# A nanobody against a bacterial large polyvalent protein associated domain-containing protein

Target sequence: MDIQDTIDRITECAEAKGWSVHTSKNPKTEIWQFEFSQSTKAGQDFNFSAEMKDGDPDSLIKSVREYYEGFDPDEEAYLWIGEDGHGRNGAPYHIRDIVADMEDAESMVLDLLAALEETDFDPTEE

Starting nanobody, numbered sequentially along the chain: QVQLQESGGGLVQPGGSLRLSCAASGLDFSLLYMGWFRQAPGKEREFVAMIIGGGGRTDYADSVKGRFTISRDNGKNTVYLQMDSLKPEDTAVYYCAAVRSGFGPLRYPQSYASWGQGTQVTVSS

Backbone model:
């Protein structure tokens, strides 16, 4: 299976769930970095990175799953609010709305993970 | 829980060059967004540059674009800032920063979860 076909399938899967994908490869390794980006319902840019090793889509799925399992909406909201309590871009949001937006981001990652887990990357099933 | 340590600062004449390094310890360096910030005396910490885990996407403050280059070596868990054509205005403490995910603009210090202790860069004749 061509590695580019695998990348294209991952990209199509993510785009179907509303994500934008930027892919880059370390020229000295068999590691591809994927940056997944999507706006939350509140309009905040959200992005995270995952990696695929040796052209193996299961390694990417594992990377996304690890990010999802480590995601804590309360911790992300804390980081978003910052020390001055006004949030990024200086916009004052109610604290519960910020947490709700981080919970939306969590759901967006779960949707991506589920879609990737359902995708058949086996070349014998074309 | 990433620990960051900057090095490579020092005194240099205007027009000179320095290369800063930031060594990272902890998990999943290749998945981190990495940034450089600087703080001059009496001023707020300001964005210098950022790079994603694979190195393909970078961003620079307008004041350093064309003179500074951010790069990373994921095999050494290190991010670099090559600073060329240095000016007295570049004098500051330079900080390395890292985060696993980016909400909002990654030009803001609040977007980053982990910080180094800083390294001094002084540009004077």
């Amino acid at each position: 299976m061509d590695i580019q076909d695998t990348i294209d399938r991952i990209t199509e899967c993510a785009e179907a769930k509303g994500w934008s994908v930027h892919t880059s490869k370390n020229p000295k390794t068999e590691i591809w970095q994927f940056e997944f980006s999507q706006s939350t319902k509140a309009g905040q840019d959200f992005n995270f990175s995952a990696e695929m090793k040796d052209g193996d889509p299961d390694s990417l799925i594992k990377s996304v799953r690890e990010y999802y399992e480590g995601f804590d909406p309360d911790e992300e909201a804390y980081l978003w609010i910052g020390e001055d309590g006004h949030g990024r871009n200086g916009a004052p949001y109610h604290i519960r709305d910020i947490v709700a937006d981080m919970e939306d981001a969590e759901s967006m990652v779960l949707d991506l993970l589920a879609a990737l887990e359902e995708t058949d990357f086996d070349p014998t099933e074309e | 829980q990433v620990q960051l340590q900057e090095s490579g600062g020092g005194l240099v004449q205007p027009g000179g060059s320095l290369r800063l390094s930031c060594a990272a310890s902890g998990l999943d360096f290749s998945l981190l967004y990495m940034g450089w910030f600087r703080q001059a005396p009496g001023k707020e910490r300001e964005f210098v540059a950022m790079i994603i885990g694979g190195g393909g996407r970078t961003d620079y403050a307008d004041s350093v674009k064309g003179r500074f280059t951010i790069s990373r070596d994921n095999g050494k868990n290190t991010v670099y800032l090559q600073m060329d054509s240095l000016k007295p205005e570049d004098t500051a403490v330079y900080y390395c920063a890292a985060v696993r995910s980016g909400f909002g603009p990654l030009r803001y210090p609040q977007s980053y979860a982990s910080w180094g202790q800083g390294t001094q860069v002084t540009v004077s004749s």

All structures and binding outcomes described here were predicted from models of the complex, not measured.

## Step 1: Leu31 to Gly

The starting nanobody had no reliably modeled position on the target, so no contacts could be assigned to its CDR1 residue Leu31. Replacing it with glycine was expected to hurt binding. The complex stayed poorly defined and offered no structural explanation. The starting sequence remained the current lead.

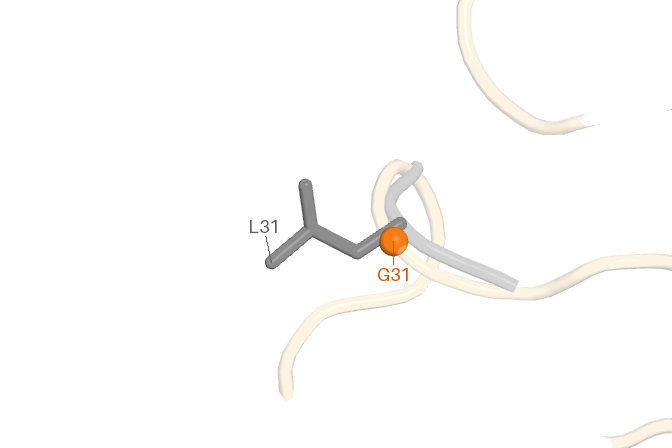
Leu31 to Gly, with the old binder laid onto the new pose, the old side chain gray and the new residue orange; no target residue, otherwise shown in blue, is close enough to be drawn. Throughout, dashed lines are the polar contacts of just the one model drawn; the discussion ignores those that don't recur across predictions.

## Step 2: Tyr33 to Asn

Binder Tyr33, also in CDR1 and also without assignable partners, became asparagine. Computed binding went down, and the placement was still uncertain. Losing the large aromatic ring may have mattered, but no contacts could confirm that. Tyrosine stayed.

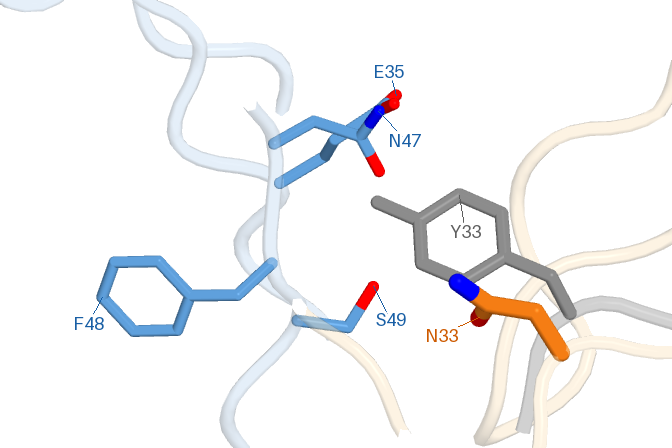
Tyr33 to Asn, beside target Glu35, Asn47, Phe48 and Ser49.

## Step 3: Ser111 to Ala

This substitution removed the hydroxyl from binder Ser111 in CDR3, whose contacts were likewise unknown. It was predicted to be beneficial, and the variant became the current lead. The nanobody now had a well-defined position, yet Ala111 itself made no consistent contact with the target. The effect may have been indirect, perhaps through the conformation that CDR3 preferred.

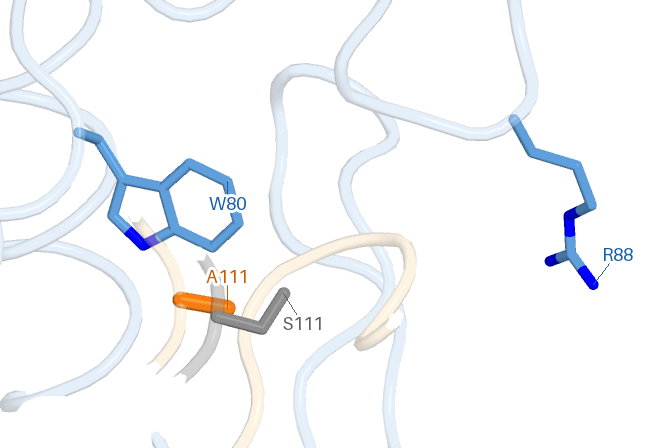
Ser111 to Ala, with target Trp80 and Arg88.

## Step 4: Tyr33 to Arg

In the new lead, binder Tyr33 lay against target Asn47 and Phe48 and formed hydrogen bonds to target Glu35 and the Phe48 backbone. With arginine there, the nanobody was much less likely to bind, by the model, and the lead was unchanged. The variant had no dependable docking position. A positive charge near Glu35 might look attractive, but a long, flexible side chain probably could not replace a flat ring carrying a well-placed hydroxyl.

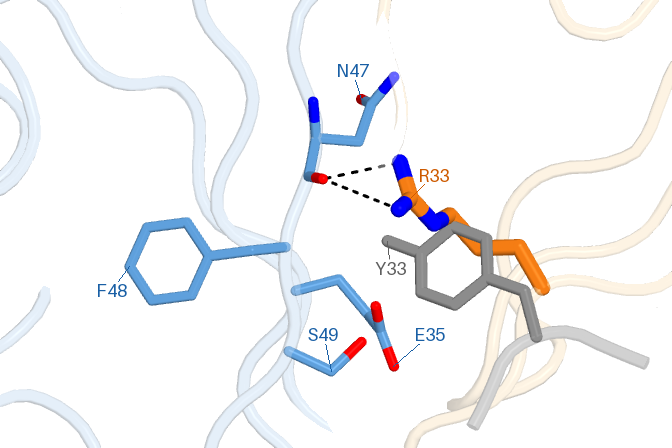
Tyr33 to Arg, near target Glu35, Asn47, Phe48 and Ser49.

## Step 5: Tyr33 to Trp

Tryptophan offered a different aromatic group for the binder position that touched target Glu35, Asn47 and Phe48. The substitution was expected to reduce affinity and was dropped. The model could no longer place the nanobody with confidence. Aromatic character alone seemed insufficient, since the indole is bulkier and holds its hydrogen-bond donor in a different place.

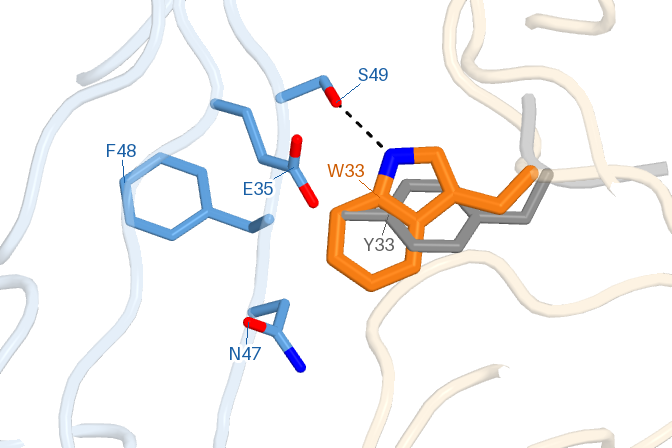
Tyr33 to Trp, with target Glu35, Asn47, Phe48 and Ser49.

## Step 6: Tyr112 to Leu

Binder Tyr112, in CDR3, had no persistent contact with the target. Changing it to leucine was predicted to be strongly deleterious, so tyrosine was retained. The defined binding arrangement disappeared, which direct contacts could not explain. The ring may have supported CDR3 from within the nanobody.

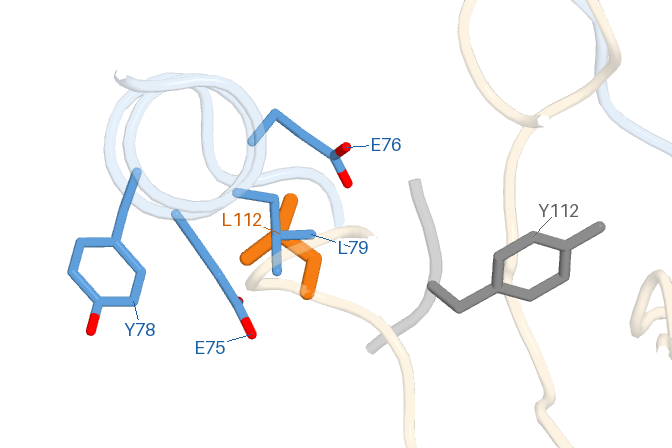
Tyr112 to Leu, laid onto the earlier design's pose, with target Glu75, Glu76, Tyr78 and Leu79.

## Step 7: Tyr33 to Gln

Glutamine was next to replace binder Tyr33, with its hydrogen bonds to target Glu35 and the Phe48 backbone. Computed binding fell, and the lead stood. Again no clear complex emerged. An amide can form hydrogen bonds, but it presumably lacked the rigidity and broad face that tyrosine presented to target Asn47 and Phe48.

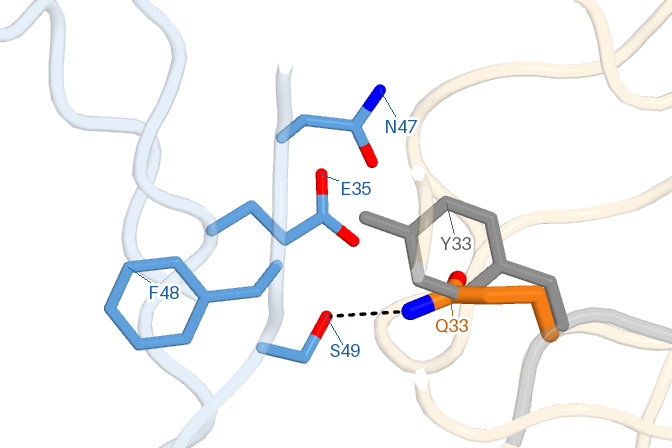
Tyr33 to Gln, alongside target Glu35, Asn47, Phe48 and Ser49.

## Step 8: Leu31 to Asn and Gly53 to Ala

Binder Leu31 rested on target Ser49, Ala50 and Glu51, while binder Gly53, in CDR2, only grazed target Gln33. They became asparagine and alanine, respectively. Together the substitutions were expected to help, and both entered the current lead.

Asn31 kept the contacts with target Ser49 and Ala50 but not Glu51, and Ala53 brushed target Gln33 and Ser49. Elsewhere, binder Arg100 lost a hydrogen bond to the target's Ser49 backbone, and binder Phe103 lost contact with target Trp80. The contacts therefore gave no obvious reason for the gain. Asparagine may have suited this largely polar patch, or alanine may have steadied CDR2, but neither was tested alone.

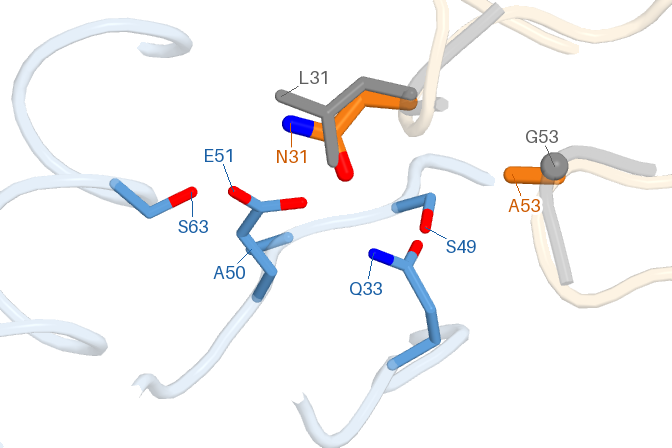
Leu31 to Asn and Gly53 to Ala, with target Gln33, Ser49, Ala50, Glu51 and Ser63.

## Step 9: Tyr33 to Arg

Arginine was tried again in the updated lead, where binder Tyr33 kept its earlier interactions and also leaned against target Glu35. Computed binding dropped sharply, and the substitution was discarded. As before, the model found no convincing placement, suggesting that the nearby changes had not relaxed the need for tyrosine's shape.

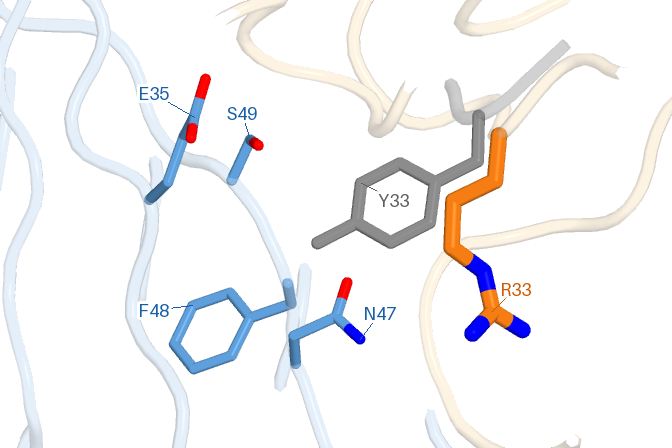
Tyr33 to Arg in the Asn31 and Ala53 background, with target Glu35, Asn47, Phe48 and Ser49.

## Step 10: Ile52 to Pro

Binder Ile52, in CDR2, sat against target Glu35. Proline in its place was predicted to be deleterious and was not kept. Pro52 hardly reached the glutamate, binder Arg57 lost its salt bridge to that same residue, and binder Asn31 left target Ala50. The two contacts lost by binder Arg100 and Phe103 in step 8 returned, apparently without compensating. Proline offers a carboxylate no hydrogen-bond donor, and its ring may also have distorted CDR2.

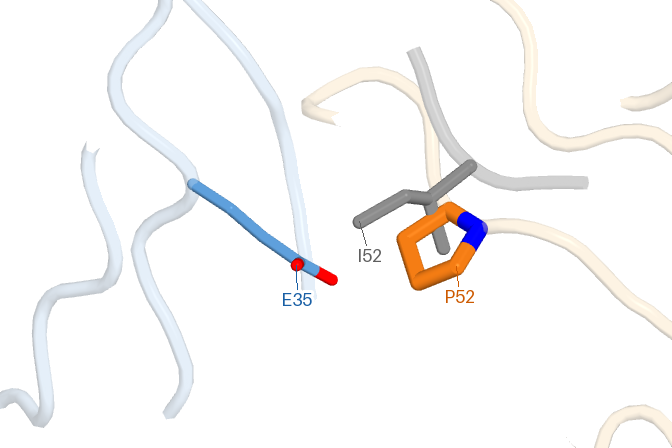
Ile52 to Pro, next to target Glu35.

## Step 11: Tyr33 to Leu

Leucine put a purely aliphatic side chain where binder Tyr33 had both packed and hydrogen-bonded against target Glu35 and Phe48, and had touched Asn47. This was expected to hurt considerably, and the lead did not change. The nanobody's position became uncertain. Taken with asparagine, glutamine, arginine and tryptophan, the result suggested that the site needed ring and hydroxyl together, in tyrosine's particular geometry.

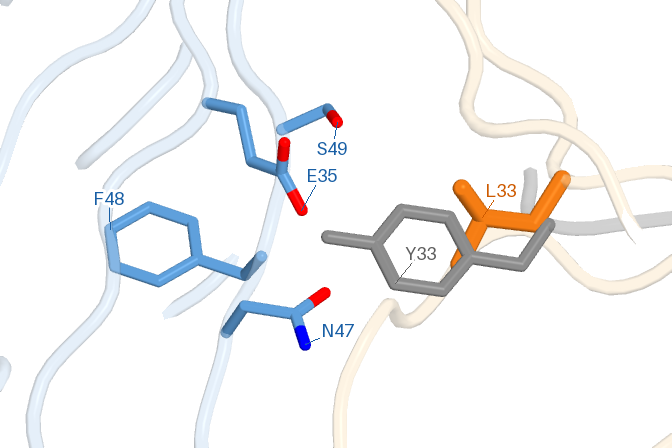
Tyr33 to Leu, with target Glu35, Asn47, Phe48 and Ser49.

## Step 12: Ser30 to Asp and Gly104 to Leu

Binder Ser30, in CDR1, was hydrogen-bonded to target Glu51, and binder Gly104, in CDR3, made a main-chain hydrogen bond with the backbone of target Asp45. With aspartate at 30 and leucine at 104, the nanobody was far less likely to bind, by the model. Neither was carried forward.

No trustworthy interface remained to inspect. Aspartate could have repelled Glu51, and leucine could have crowded a spot where the two backbones came close, but their contributions could not be separated.

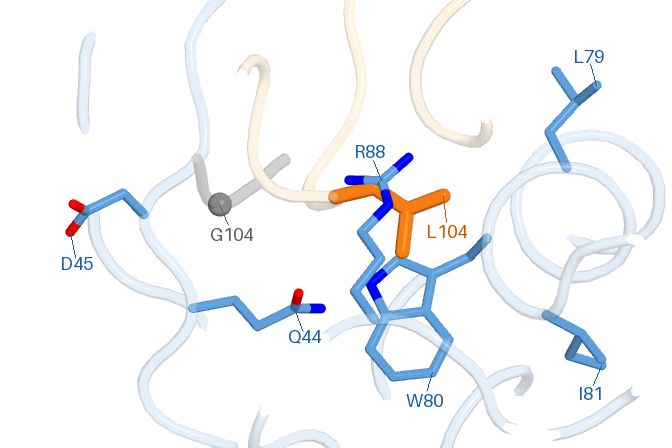
Gly104 to Leu, laid onto the earlier design's pose, with target Gln44, Asp45, Leu79, Trp80, Ile81 and Arg88.

## Step 13: Ile52 to Asn

Binder Ile52, still resting against target Glu35, was changed this time to asparagine. The substitution was expected to enhance affinity greatly, and the variant took over as the current lead. Asn52 formed a hydrogen bond to Glu35. The likely reason for the gain was that a carboxylate previously flanked by hydrocarbon now had another polar partner, something neither isoleucine nor proline could supply.

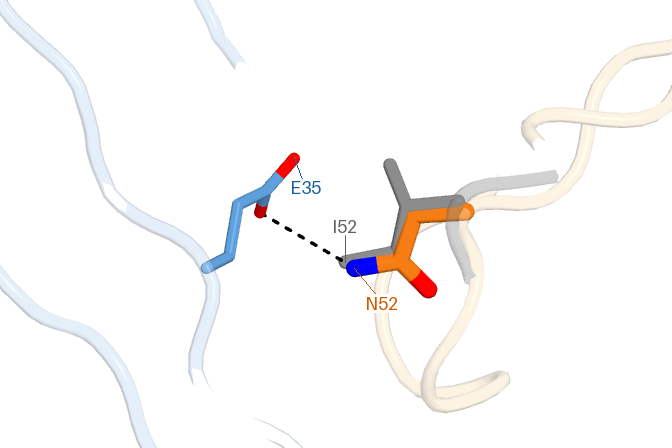
Ile52 to Asn, next to target Glu35.

## Step 14: Ser30 to Gln and Gly104 to Pro

Binder Ser30 and Gly104, still bonded to target Glu51 and the Asp45 backbone, respectively, became glutamine and proline. The pair was predicted to be highly deleterious, and both original residues stayed. The model lost any firm placement of the nanobody.

Glutamine is uncharged, so charge repulsion could not account for both double variants. It may have been too long to mimic serine, or proline, which is rigid and lacks an amide hydrogen, may have disrupted the backbone pairing. Either position could have been responsible.

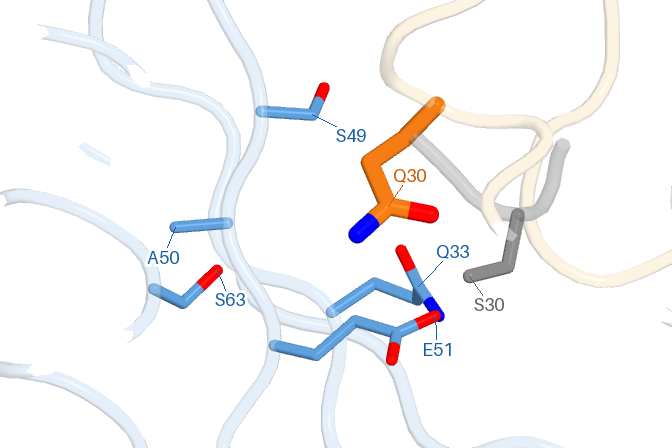
Ser30 to Gln, with target Gln33, Ser49, Ala50, Glu51 and Ser63.

## Step 15: Arg100 to His

Binder Arg100, in CDR3, lay along target Tyr67 and hydrogen-bonded to the backbone of target Tyr67 and Gly70. On substitution with histidine, computed binding went down steeply, so arginine was kept. The variant did not settle into a defined complex. Histidine is shorter and mostly neutral, and it probably could not match the reach and multiple donors of arginine.

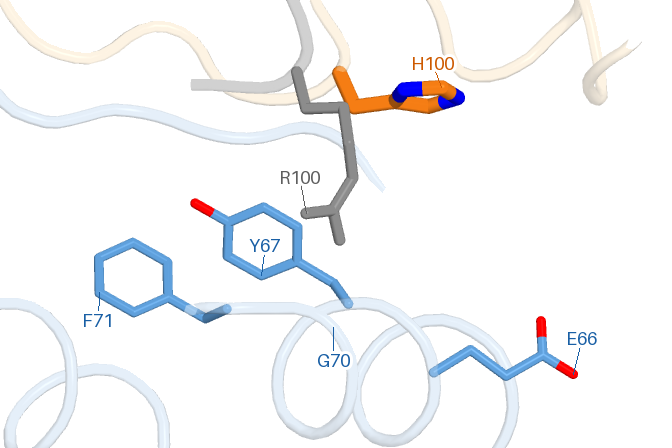
Arg100 to His, with target Glu66, Tyr67, Gly70 and Phe71.

## Step 16: Gly102 to Ala

Binder Gly102, in CDR3, was paired backbone to backbone with target Asn47. Adding a methyl group to make alanine was expected to help, and this became the current lead.

Ala102 preserved the hydrogen bond and also packed against Asn47. Binder Arg100 exchanged its bond to the target's Gly70 backbone for one to the Ser49 backbone, and binder Tyr33 lost its bond to the target's Phe48 backbone. The extra packing, perhaps with a less flexible loop, plausibly explained the net gain.

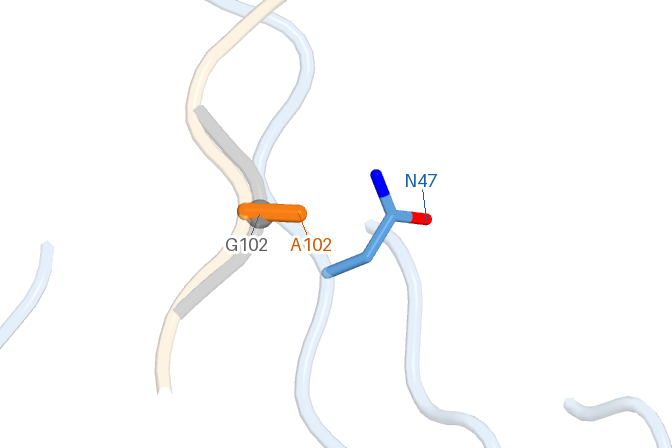
Gly102 to Ala, against target Asn47.

## Step 17: Ala102 to Leu and Gln110 to Ile

Binder Ala102, which bonded to and packed against target Asn47, became leucine. Binder Gln110, a CDR3 residue that hydrogen-bonded to the target's Trp80 backbone and touched target Arg88, became isoleucine. The combination was expected to reduce affinity substantially and was not adopted.

Leu102 kept both interactions with Asn47, whereas Ile110 lost glutamine's contacts and rested on target Leu79 instead. The missing hydrogen bond was a plausible cause, although a cost from the bulkier leucine could not be excluded.

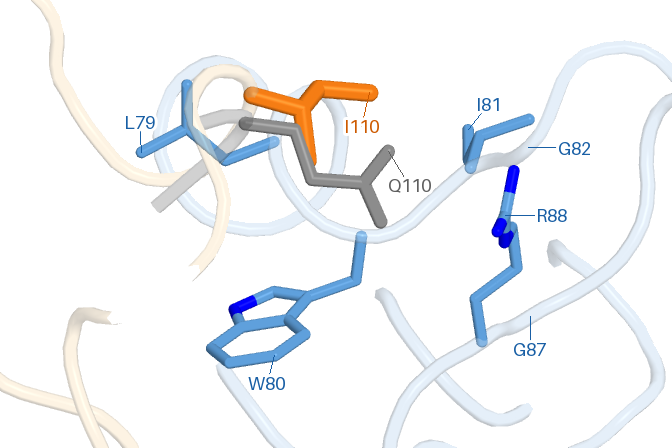
Gln110 to Ile, with target Leu79, Trp80, Ile81, Gly82, Gly87 and Arg88.

## What the target wants from a binder

The best design was the lead from step 16, carrying Leu31 to Asn, Ile52 to Asn, Gly53 to Ala, Gly102 to Ala and Ser111 to Ala. It had a confidently modeled interface and was much more likely to bind, by the model, than the starting nanobody.

Final sequence: QVQLQESGGGLVQPGGSLRLSCAASGLDFSNLYMGWFRQAPGKEREFVAMINAGGGRTDYADSVKGRFTISRDNGKNTVYLQMDSLKPEDTAVYYCAAVRSAFGPLRYPQAYASWGQGTQVTVSS

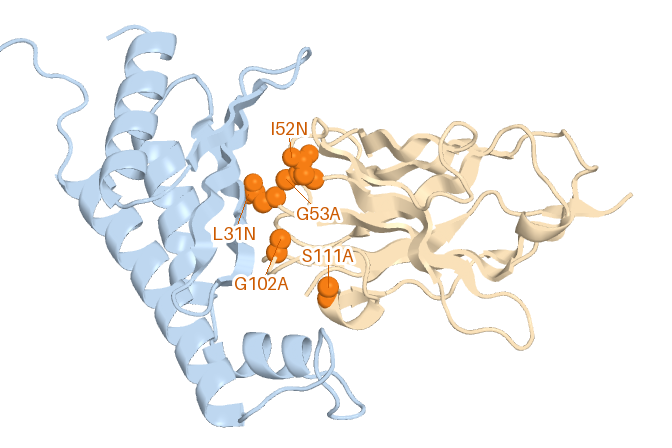
The final complex, with the target pale blue, the binder pale orange and the side chains that differ from the start shown as orange spheres.

The predictions favored surrounding target Glu35 with polar partners: hydrogen bonds from binder Tyr33 and Asn52, and a salt bridge from binder Arg57. Asparagine at 52 gave the largest predicted gain, and every replacement for Tyr33 lowered computed binding. Nearby, binder Ser30 bonded to target Glu51, and binder Asn31 rested on target Ser49.

In CDR3, the predictions favored small residues where the backbones paired, with binder Ala102 against target Asn47 and binder Gly104 against target Asp45. Between them, binder Phe103 packed among target Gln44, Phe46, Phe71, Glu76, Met102 and Ala105, and its backbone bonded to target Arg88. That site looked suited to a large aromatic group, although no alternative was tested. Binder Arg100 supplied a long donor that lay on target Tyr67 and reached the Ser49 backbone, while binder Ser101 bonded to Tyr67. Binder Gln110 provided a polar link to the target's Trp80 backbone, and binder Ala113 touched target Leu79. Binder Ala111 and Tyr112 were favored even without steady contacts.

The predictions argued against replacing binder Tyr33, shortening Arg100 to histidine, or putting proline at 52 or leucine at 112. They also disfavored larger residues at 30 and 104, and leucine at 102 with isoleucine at 110, though those substitutions were judged only in pairs.